# Fitting a nanobody to a greasy helix and an open strand

The site on this DUF1292 domain-containing protein, from a Bacillota bacterium, poses a mixed chemical problem. A helix presents greasy side chains among charged ones, while a neighboring strand offers backbone groups for hydrogen bonding. A binder has to cover the nonpolar surface without stranding the polar groups away from water.

Target sequence: MGENKTIKIFDENGVEKEVEVIAYFTLAMNNKDYLIYTENKTDANGNVEVYTSEVAHRDDNTTELLGVDDDNVWAEIKKVMIEIAKDGE

Starting nanobody: QVQLVESGGGLVQAGGSLRLSCTASGYISRLESMAWYRQAPGKERELVAAILRGNIVMYADSVKGRFTISRDNTKNTVSLQMDSLKPEDTAVYYCNALVKSETTGEDEDFWGQGTQVTVSS

Predicted complex (target, then binder):
């Protein structure tokens, strides 16, 4: 169906929100999974912000989203997003 | 080739605001992204904010909600509005542009010389 996937995630307060998945991938440098997503909110300048999380797969088969605090990982994720954005225009 | 000129740095008290500006000049065949990086003494240079094709923006966690990147395509200018500044934001801020080369088809990074931002308590 449609060209974009949406998923439901929970913030740290347990509040559900629906987000659009931009990319889901594993980085070779650390063999961890990452999610790039957006809430599709436009700021006053017409820009759409994207967010990035590490995807942690827990023993009980649940999934948790963690922050990205490694500068090397952050740099690699920017490279991924730049390549995706090239196809958009 | 491409020259990037930053402006807007300076000394400001904590809680204050600054607006950085960066203008790209020279031959720009295809601009893929513009970004702001910063480097504090004794630390590695880190990405602060980027604006990509399609009006997509990304921010480092440390600046979310406080900094806003914007682009004026009519002037090839990118700006960084920095609000609620903290002493931890003290750094040299560098403008970056990623440009697709017509001759090689590969992306090339261009960097400004940097502008100092100092946030005092």
């Amino acid at each position: 169906m449609g060209e974009n996937k949406t998923i439901k995630i929970f913030d740290e307060n347990g509040v559900e929100k629906e987000v659009e998945v931009i990319a889901y991938f594993t980085l070779a440098m650390n063999n961890k999974d990452y999610l790039i997503y957006t809430e599709n909110k436009t700021d006053a300048n017409g820009n759409v912000e994207v967010y990035t999380s590490e995807v942690a797969h827990r023993d009980d088969n649940t999934t948790e989203l963690l922050g990205v605090d490694d500068d090397n990982v952050w740099a690699e994720i920017k490279k991924v997003m730049i390549e995706i954005a090239k196809d958009g225009e | 080739q491409v020259q990037l000129v930053e402006s807007g740095g300076g000394l400001v008290q904590a809680g204050g605001s600054l607006r950085l500006s960066c203008t790209a000049s020279g031959y720009i065949s295809r601009l893929e992204s513009m970004a702001w990086y910063r480097q504090a003494p004794g630390k590695e240079r880190e990405l602060v904010a980027a604006i990509l094709r399609g009006n997509i923006v990304m921010y480092a966690d440390s600046v979310k909600g406080r900094f806003t990147i914007s682009r004026d395509n009519t002037k090839n200018t990118v700006s960084l509005q920095m609000d609620s500044l903290k002493p931890e934001d003290t750094a040299v801020y560098y403008c970056n542009a990623l440009v697709k080369s017509e001759t090689t088809g590969e992306d090339e990074d261009f960097w400004g010389q940097g502008t100092q931002v100092t946030v005092s308590s």

All structures here are modeled, and every effect on binding is a prediction drawn from them. Numbering runs sequentially along each chain, and residues belong to the nanobody unless labeled as the target's.

At the start, the nanobody's second binding loop, CDR2, pairs with the backbone of target V48 and V50 and covers target M81 and I82. Framework residues Y37, L47 and K64 add contacts. Each variant is made from, and compared with, the best design so far, called the template.

## M58D/D107E

M58 in CDR2 rests against target V50 and M81, while D107 in CDR3 grazes target K86. The variant is predicted to bind much worse, and the template stays. No reliable pose emerges. Putting a charge on a nonpolar patch is the likely problem, though the two substitutions are not tested separately.

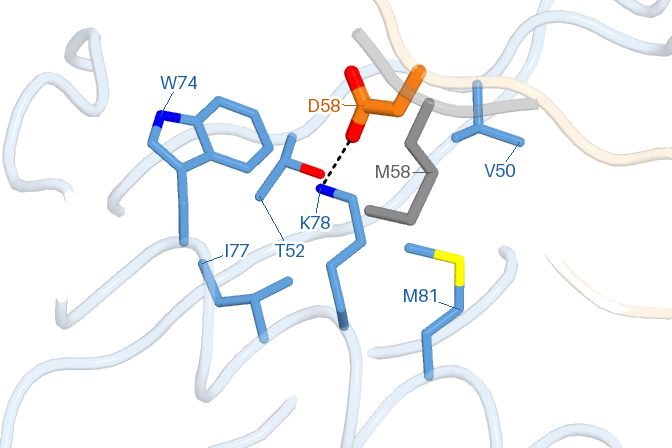
M58D, with the old side chain in gray, the new one in orange, and target V50, T52, W74, I77, K78 and M81 in blue. Dashes in these pictures mark polar contacts in a single prediction; some don't hold up in repeat predictions, and the text doesn't count them.

## I56M

I56, also in CDR2, lies against target V50 and M81. With methionine, computed binding goes down, so isoleucine stays. The complex cannot be placed with confidence, but a flexible chain may fill this space less well than a stiffer one.

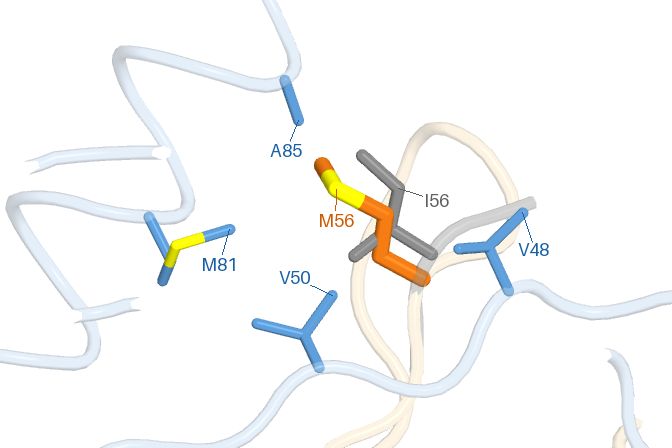
I56M beside target V48, V50, M81 and A85.

## R30D/N96D

R30 in CDR1 only brushes target K86 and E89, and N96 in CDR3 just reaches target K78. Predicted affinity is higher, and both substitutions enter the template. D96 forms a salt bridge with target K78, while D30 has no lasting contact. The bridge is a plausible cause, but removing a positive charge near target K86 could also help.

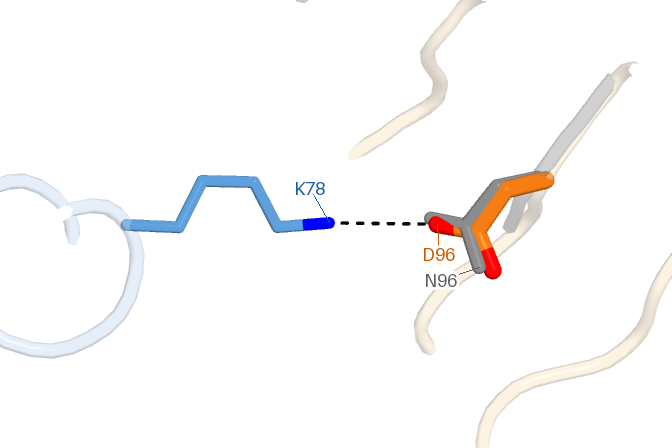
N96D and target K78, with the old binder laid onto the new pose.

## E102D

E102 in CDR3 has no stable contact with the target. Computed binding is essentially unchanged, and the template keeps glutamate. Aspartate finds no partner either, so shortening this acid probably matters little.

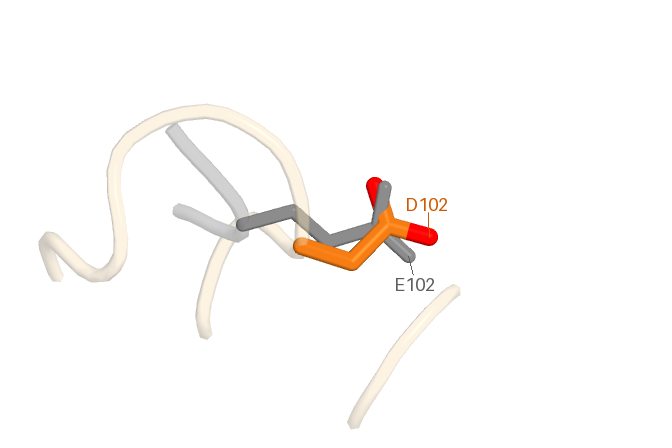
E102D, with no target residue near enough to draw.

## Y59D

Y59 in CDR2 lies against E49 on the target strand. This variant is predicted to bind worse and is set aside. Aspartate replaces the ring with a negative charge close to target E49, which likely repels it. Elsewhere, E46 approaches another acid, target D71, and E32 loses contact with target I82.

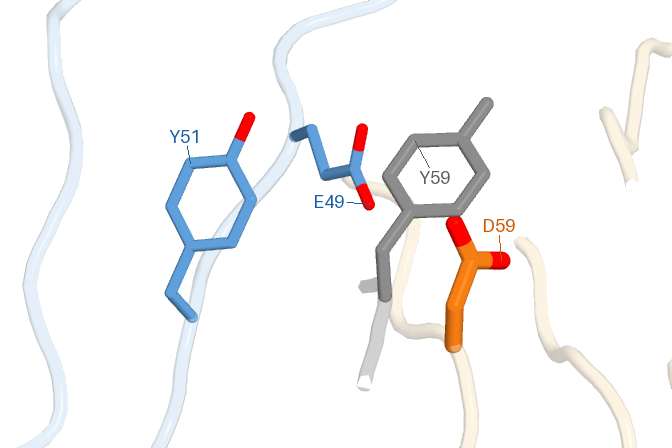
Y59D beside target E49 and Y51.

## S33I/Y59F

S33 in CDR1 skims target K78 and I82, and Y59 leans on target E49. Predicted affinity is lower, so neither substitution is kept. I33 now presses on both helix residues and F59 retains the strand contact, but L52 loses target I82. Isoleucine may crowd L52, or the tyrosine hydroxyl may matter.

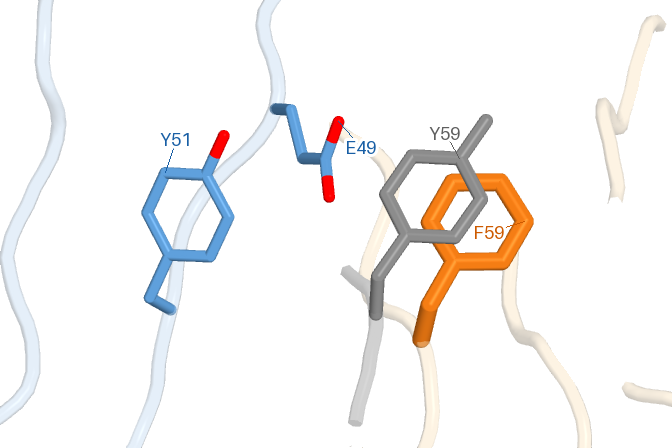
Y59F beside target E49 and Y51.

## I56F

In the current template, I56 touches target V50, M81 and A85. Computed binding goes up, and F56 is carried forward. The ring keeps those contacts and adds target V48, suggesting that a broad, rigid side chain fills the space between strand and helix better than isoleucine or methionine. Nearby, R53 gains target I82, and M58 trades target M81 for T52.

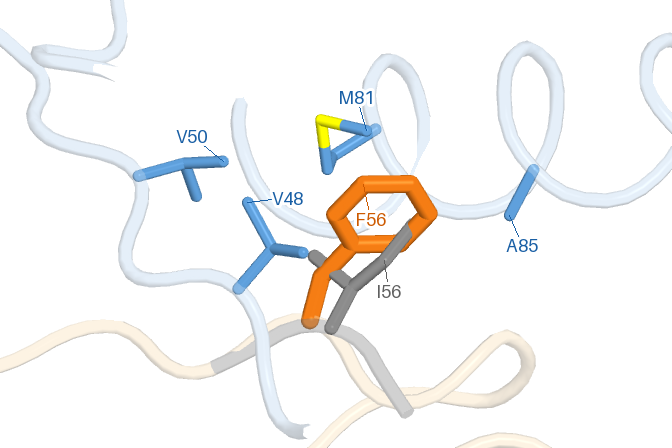
I56F among target V48, V50, M81 and A85.

## E32F/F56W

E32 in CDR1 touches target I82 and forms a salt bridge with target K86, while F56 covers target V48, V50, M81 and A85. The pair is predicted to bind worse, leaving the template unchanged. W56 gives up target V48 and reaches target I22 and I84. F32 touches target K86 without a bridge, and R53 loses its helix contacts. The missing charge pair may be responsible, but tryptophan's own effect is unresolved.

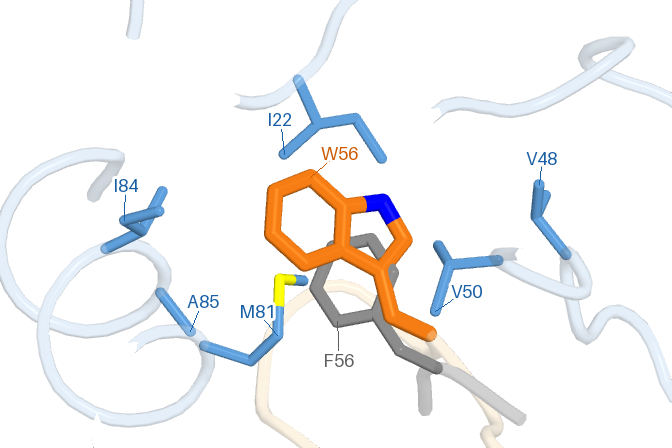
F56W among target I22, V48, V50, M81, I84 and A85.

## N55I

N55 in CDR2 sits against target N47 and makes a backbone hydrogen bond to target V48. Isoleucine gives higher predicted affinity and joins the template. The backbone bond survives, the contact with target N47 fades, and R53 gains target A85. Beta-branched residues favor extended backbones, so isoleucine may steady the strand pairing.

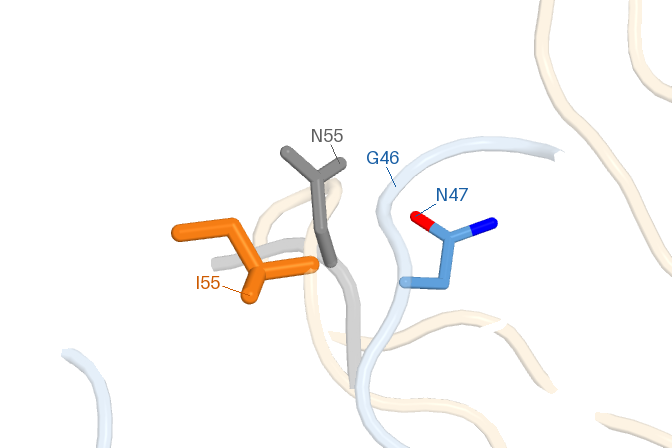
N55I beside target G46 and N47.

## E32G

E32 touches target I82 and bridges to target K86, though it also sits near the like-charged target E83. Computed binding goes down sharply, and glutamate stays. Glycine makes only glancing contact with target I82. The lost bridge and packing, perhaps with a looser loop, seem to outweigh any relief from repulsion.

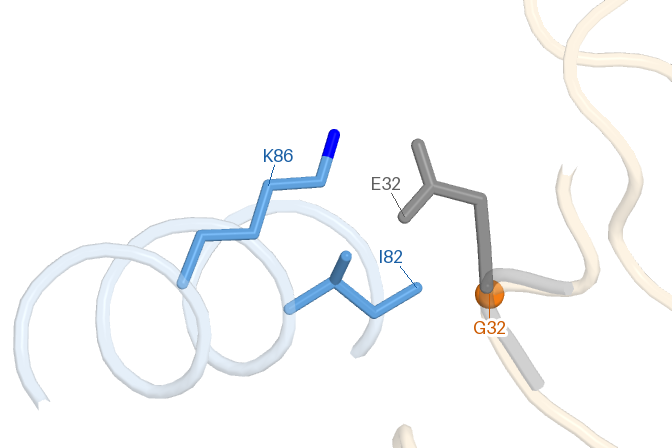
E32G beside target I82 and K86.

## L52E

L52 in CDR2 nestles against target K78, M81 and I82. The variant is predicted to bind far worse and is dropped. It yields no trustworthy pose. Despite the nearby lysine, burying a carboxylate against methionine and isoleucine probably costs too much in lost hydration.

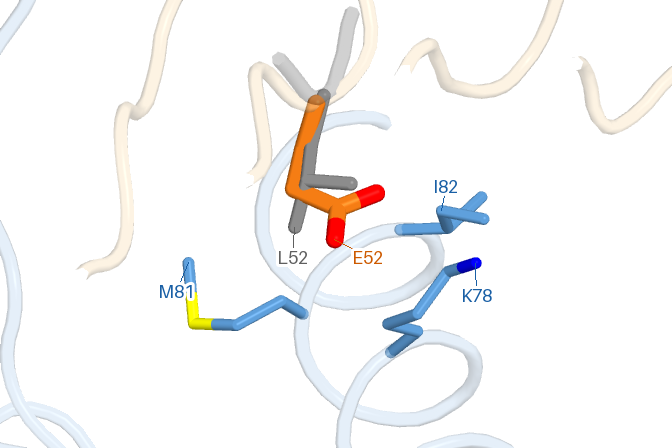
L52E beside target K78, M81 and I82.

## R53Q

R53 in CDR2 runs along target I82, A85 and the like-charged K86, and forms a salt bridge with target E89. Predicted affinity is much lower with glutamine, so arginine remains. Q53 touches the same helix residues but loses the bridge, which points to the charge pair as important. A new bridge from D30 to target K86 does not make up the difference.

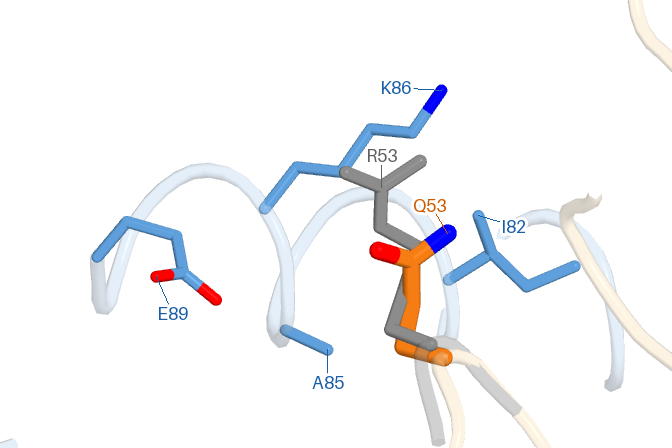
R53Q beside target I82, A85, K86 and E89.

## E32F

Here phenylalanine alone replaces E32, the partner of target I82 and K86. Computed binding falls steeply, and the template holds. There is no dependable pose to inspect, but the result echoes glycine: neither a tiny nor a bulky neutral residue stands in for the acid, probably because neither can pair with the lysine's charge.

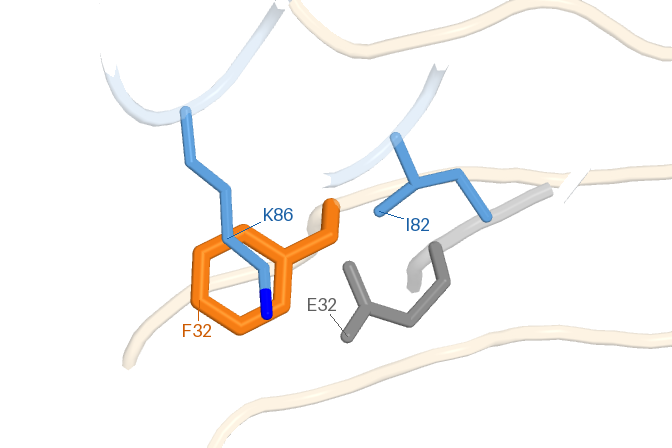
E32F beside target I82 and K86.

## R53N

Asparagine takes the place of R53, which spans target I82, A85 and K86 and pairs with target E89. It is predicted to bind much worse and is not kept. N53 retains only target A85. Both amides lose the salt bridge, strengthening the inference that this position needs reach and positive charge.

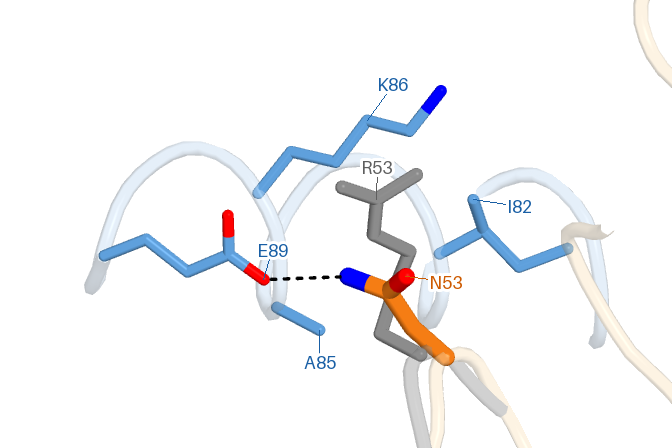
R53N beside target I82, A85, K86 and E89.

## Y59L

Leucine replaces the Y59 ring that rests on target E49. Predicted affinity is far lower, so tyrosine stays. L59 makes only faint contact with target E49 and V50. A shorter, branched side chain apparently cannot cover the strand as the ring does.

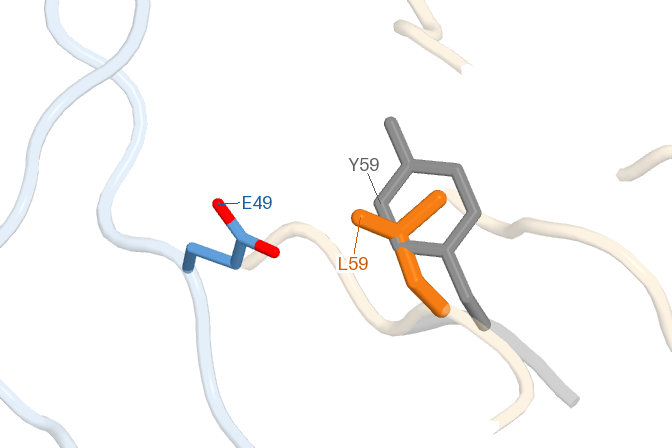
Y59L beside target E49.

## G54P

G54 in CDR2 lightly brushes target N47. With proline, computed binding goes down a long way, and glycine is retained. P54 has no persistent target contact, and R53 loses target I82. Proline's restricted backbone may distort the loop that positions its neighbors.

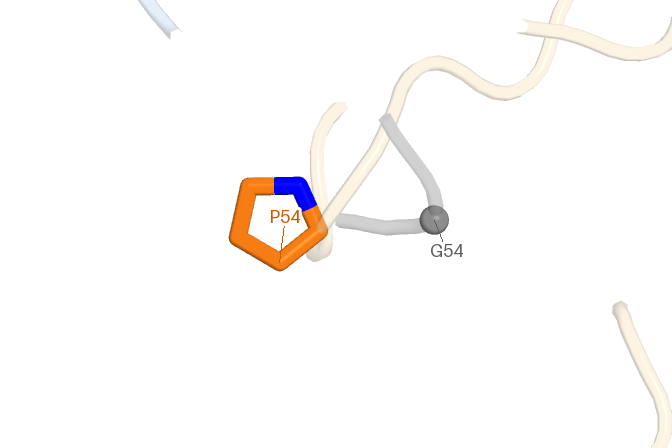
G54P, with no target residue near enough to draw.

## Y59R

This variant puts arginine where Y59 meets target E49. Predicted affinity is about the same, and the template keeps tyrosine. R59 forms a salt bridge with that glutamate, which plausibly offsets the loss of the ring.

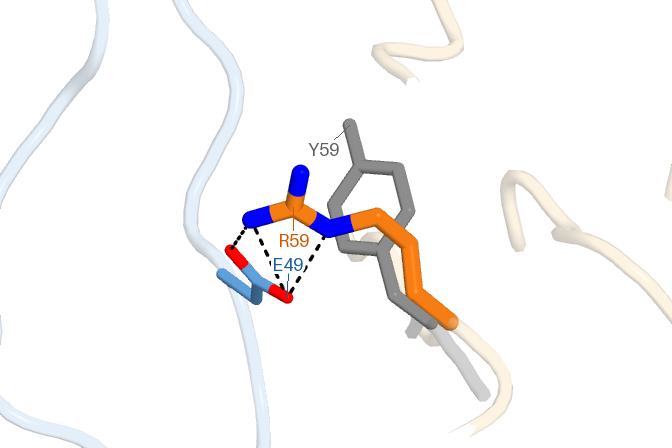
Y59R beside target E49.

## I55S

I55 hydrogen-bonds through its backbone to target V48. The serine variant is predicted to bind much worse and is discarded. The backbone bond persists, although R53 loses target A85. These contacts hardly explain so large a drop, but serine, like asparagine, may hold the loop less firmly than isoleucine.

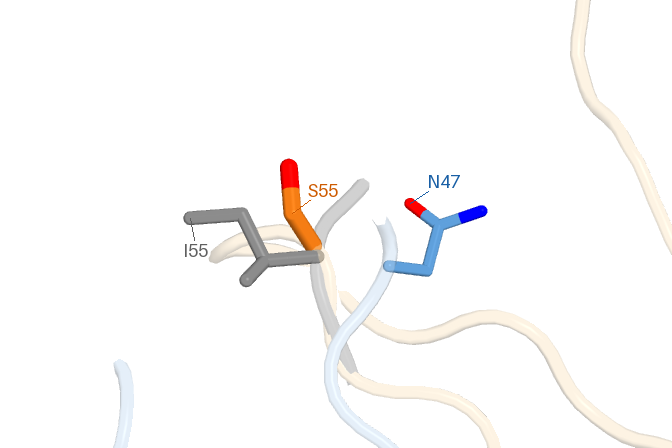
I55S beside target N47.

## The final design: R30D/N55I/I56F/N96D

The best design overall is the template established by N55I. It is predicted to bind far better than the starting nanobody, with moderate confidence in its modeled interface.

Final sequence: QVQLVESGGGLVQAGGSLRLSCTASGYISDLESMAWYRQAPGKERELVAAILRGIFVMYADSVKGRFTISRDNTKNTVSLQMDSLKPEDTAVYYCDALVKSETTGEDEDFWGQGTQVTVSS

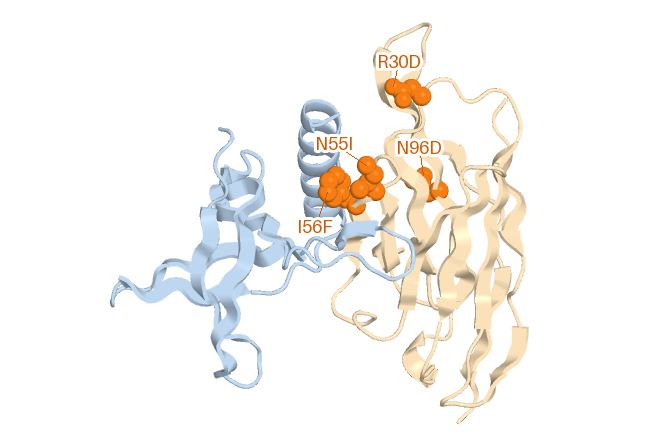
The final complex, with the target in pale blue, the binder in pale orange and side chains that differ from the start as orange spheres.

## What this target wants

The predictions favor an interface built around CDR2. The backbones of I55 and V57 pair with the target strand, while nonpolar L52, F56 and M58 cover the surface around target V50, W74, M81 and I82. Of the residues tried, isoleucine does best at 55 and phenylalanine at 56, although tryptophan is never tested alone. Framework Y37, L47 and K64 extend the contact to target K78, W74 and Y51.

Around that core, the predictions favor complementary charges: E32 for target K86 and R53 for target E89. Opposite target E49, position 59 takes tyrosine or arginine about equally well. D30 and D96 are favored as a pair, though the bridge from D96 to target K78 is not among the final model's contacts.

The substitutions to avoid, by these predictions, are acids at 52, 59 and probably 58, neutral replacements at 32 or 53, proline at 54, serine at 55, methionine at 56 and leucine at 59.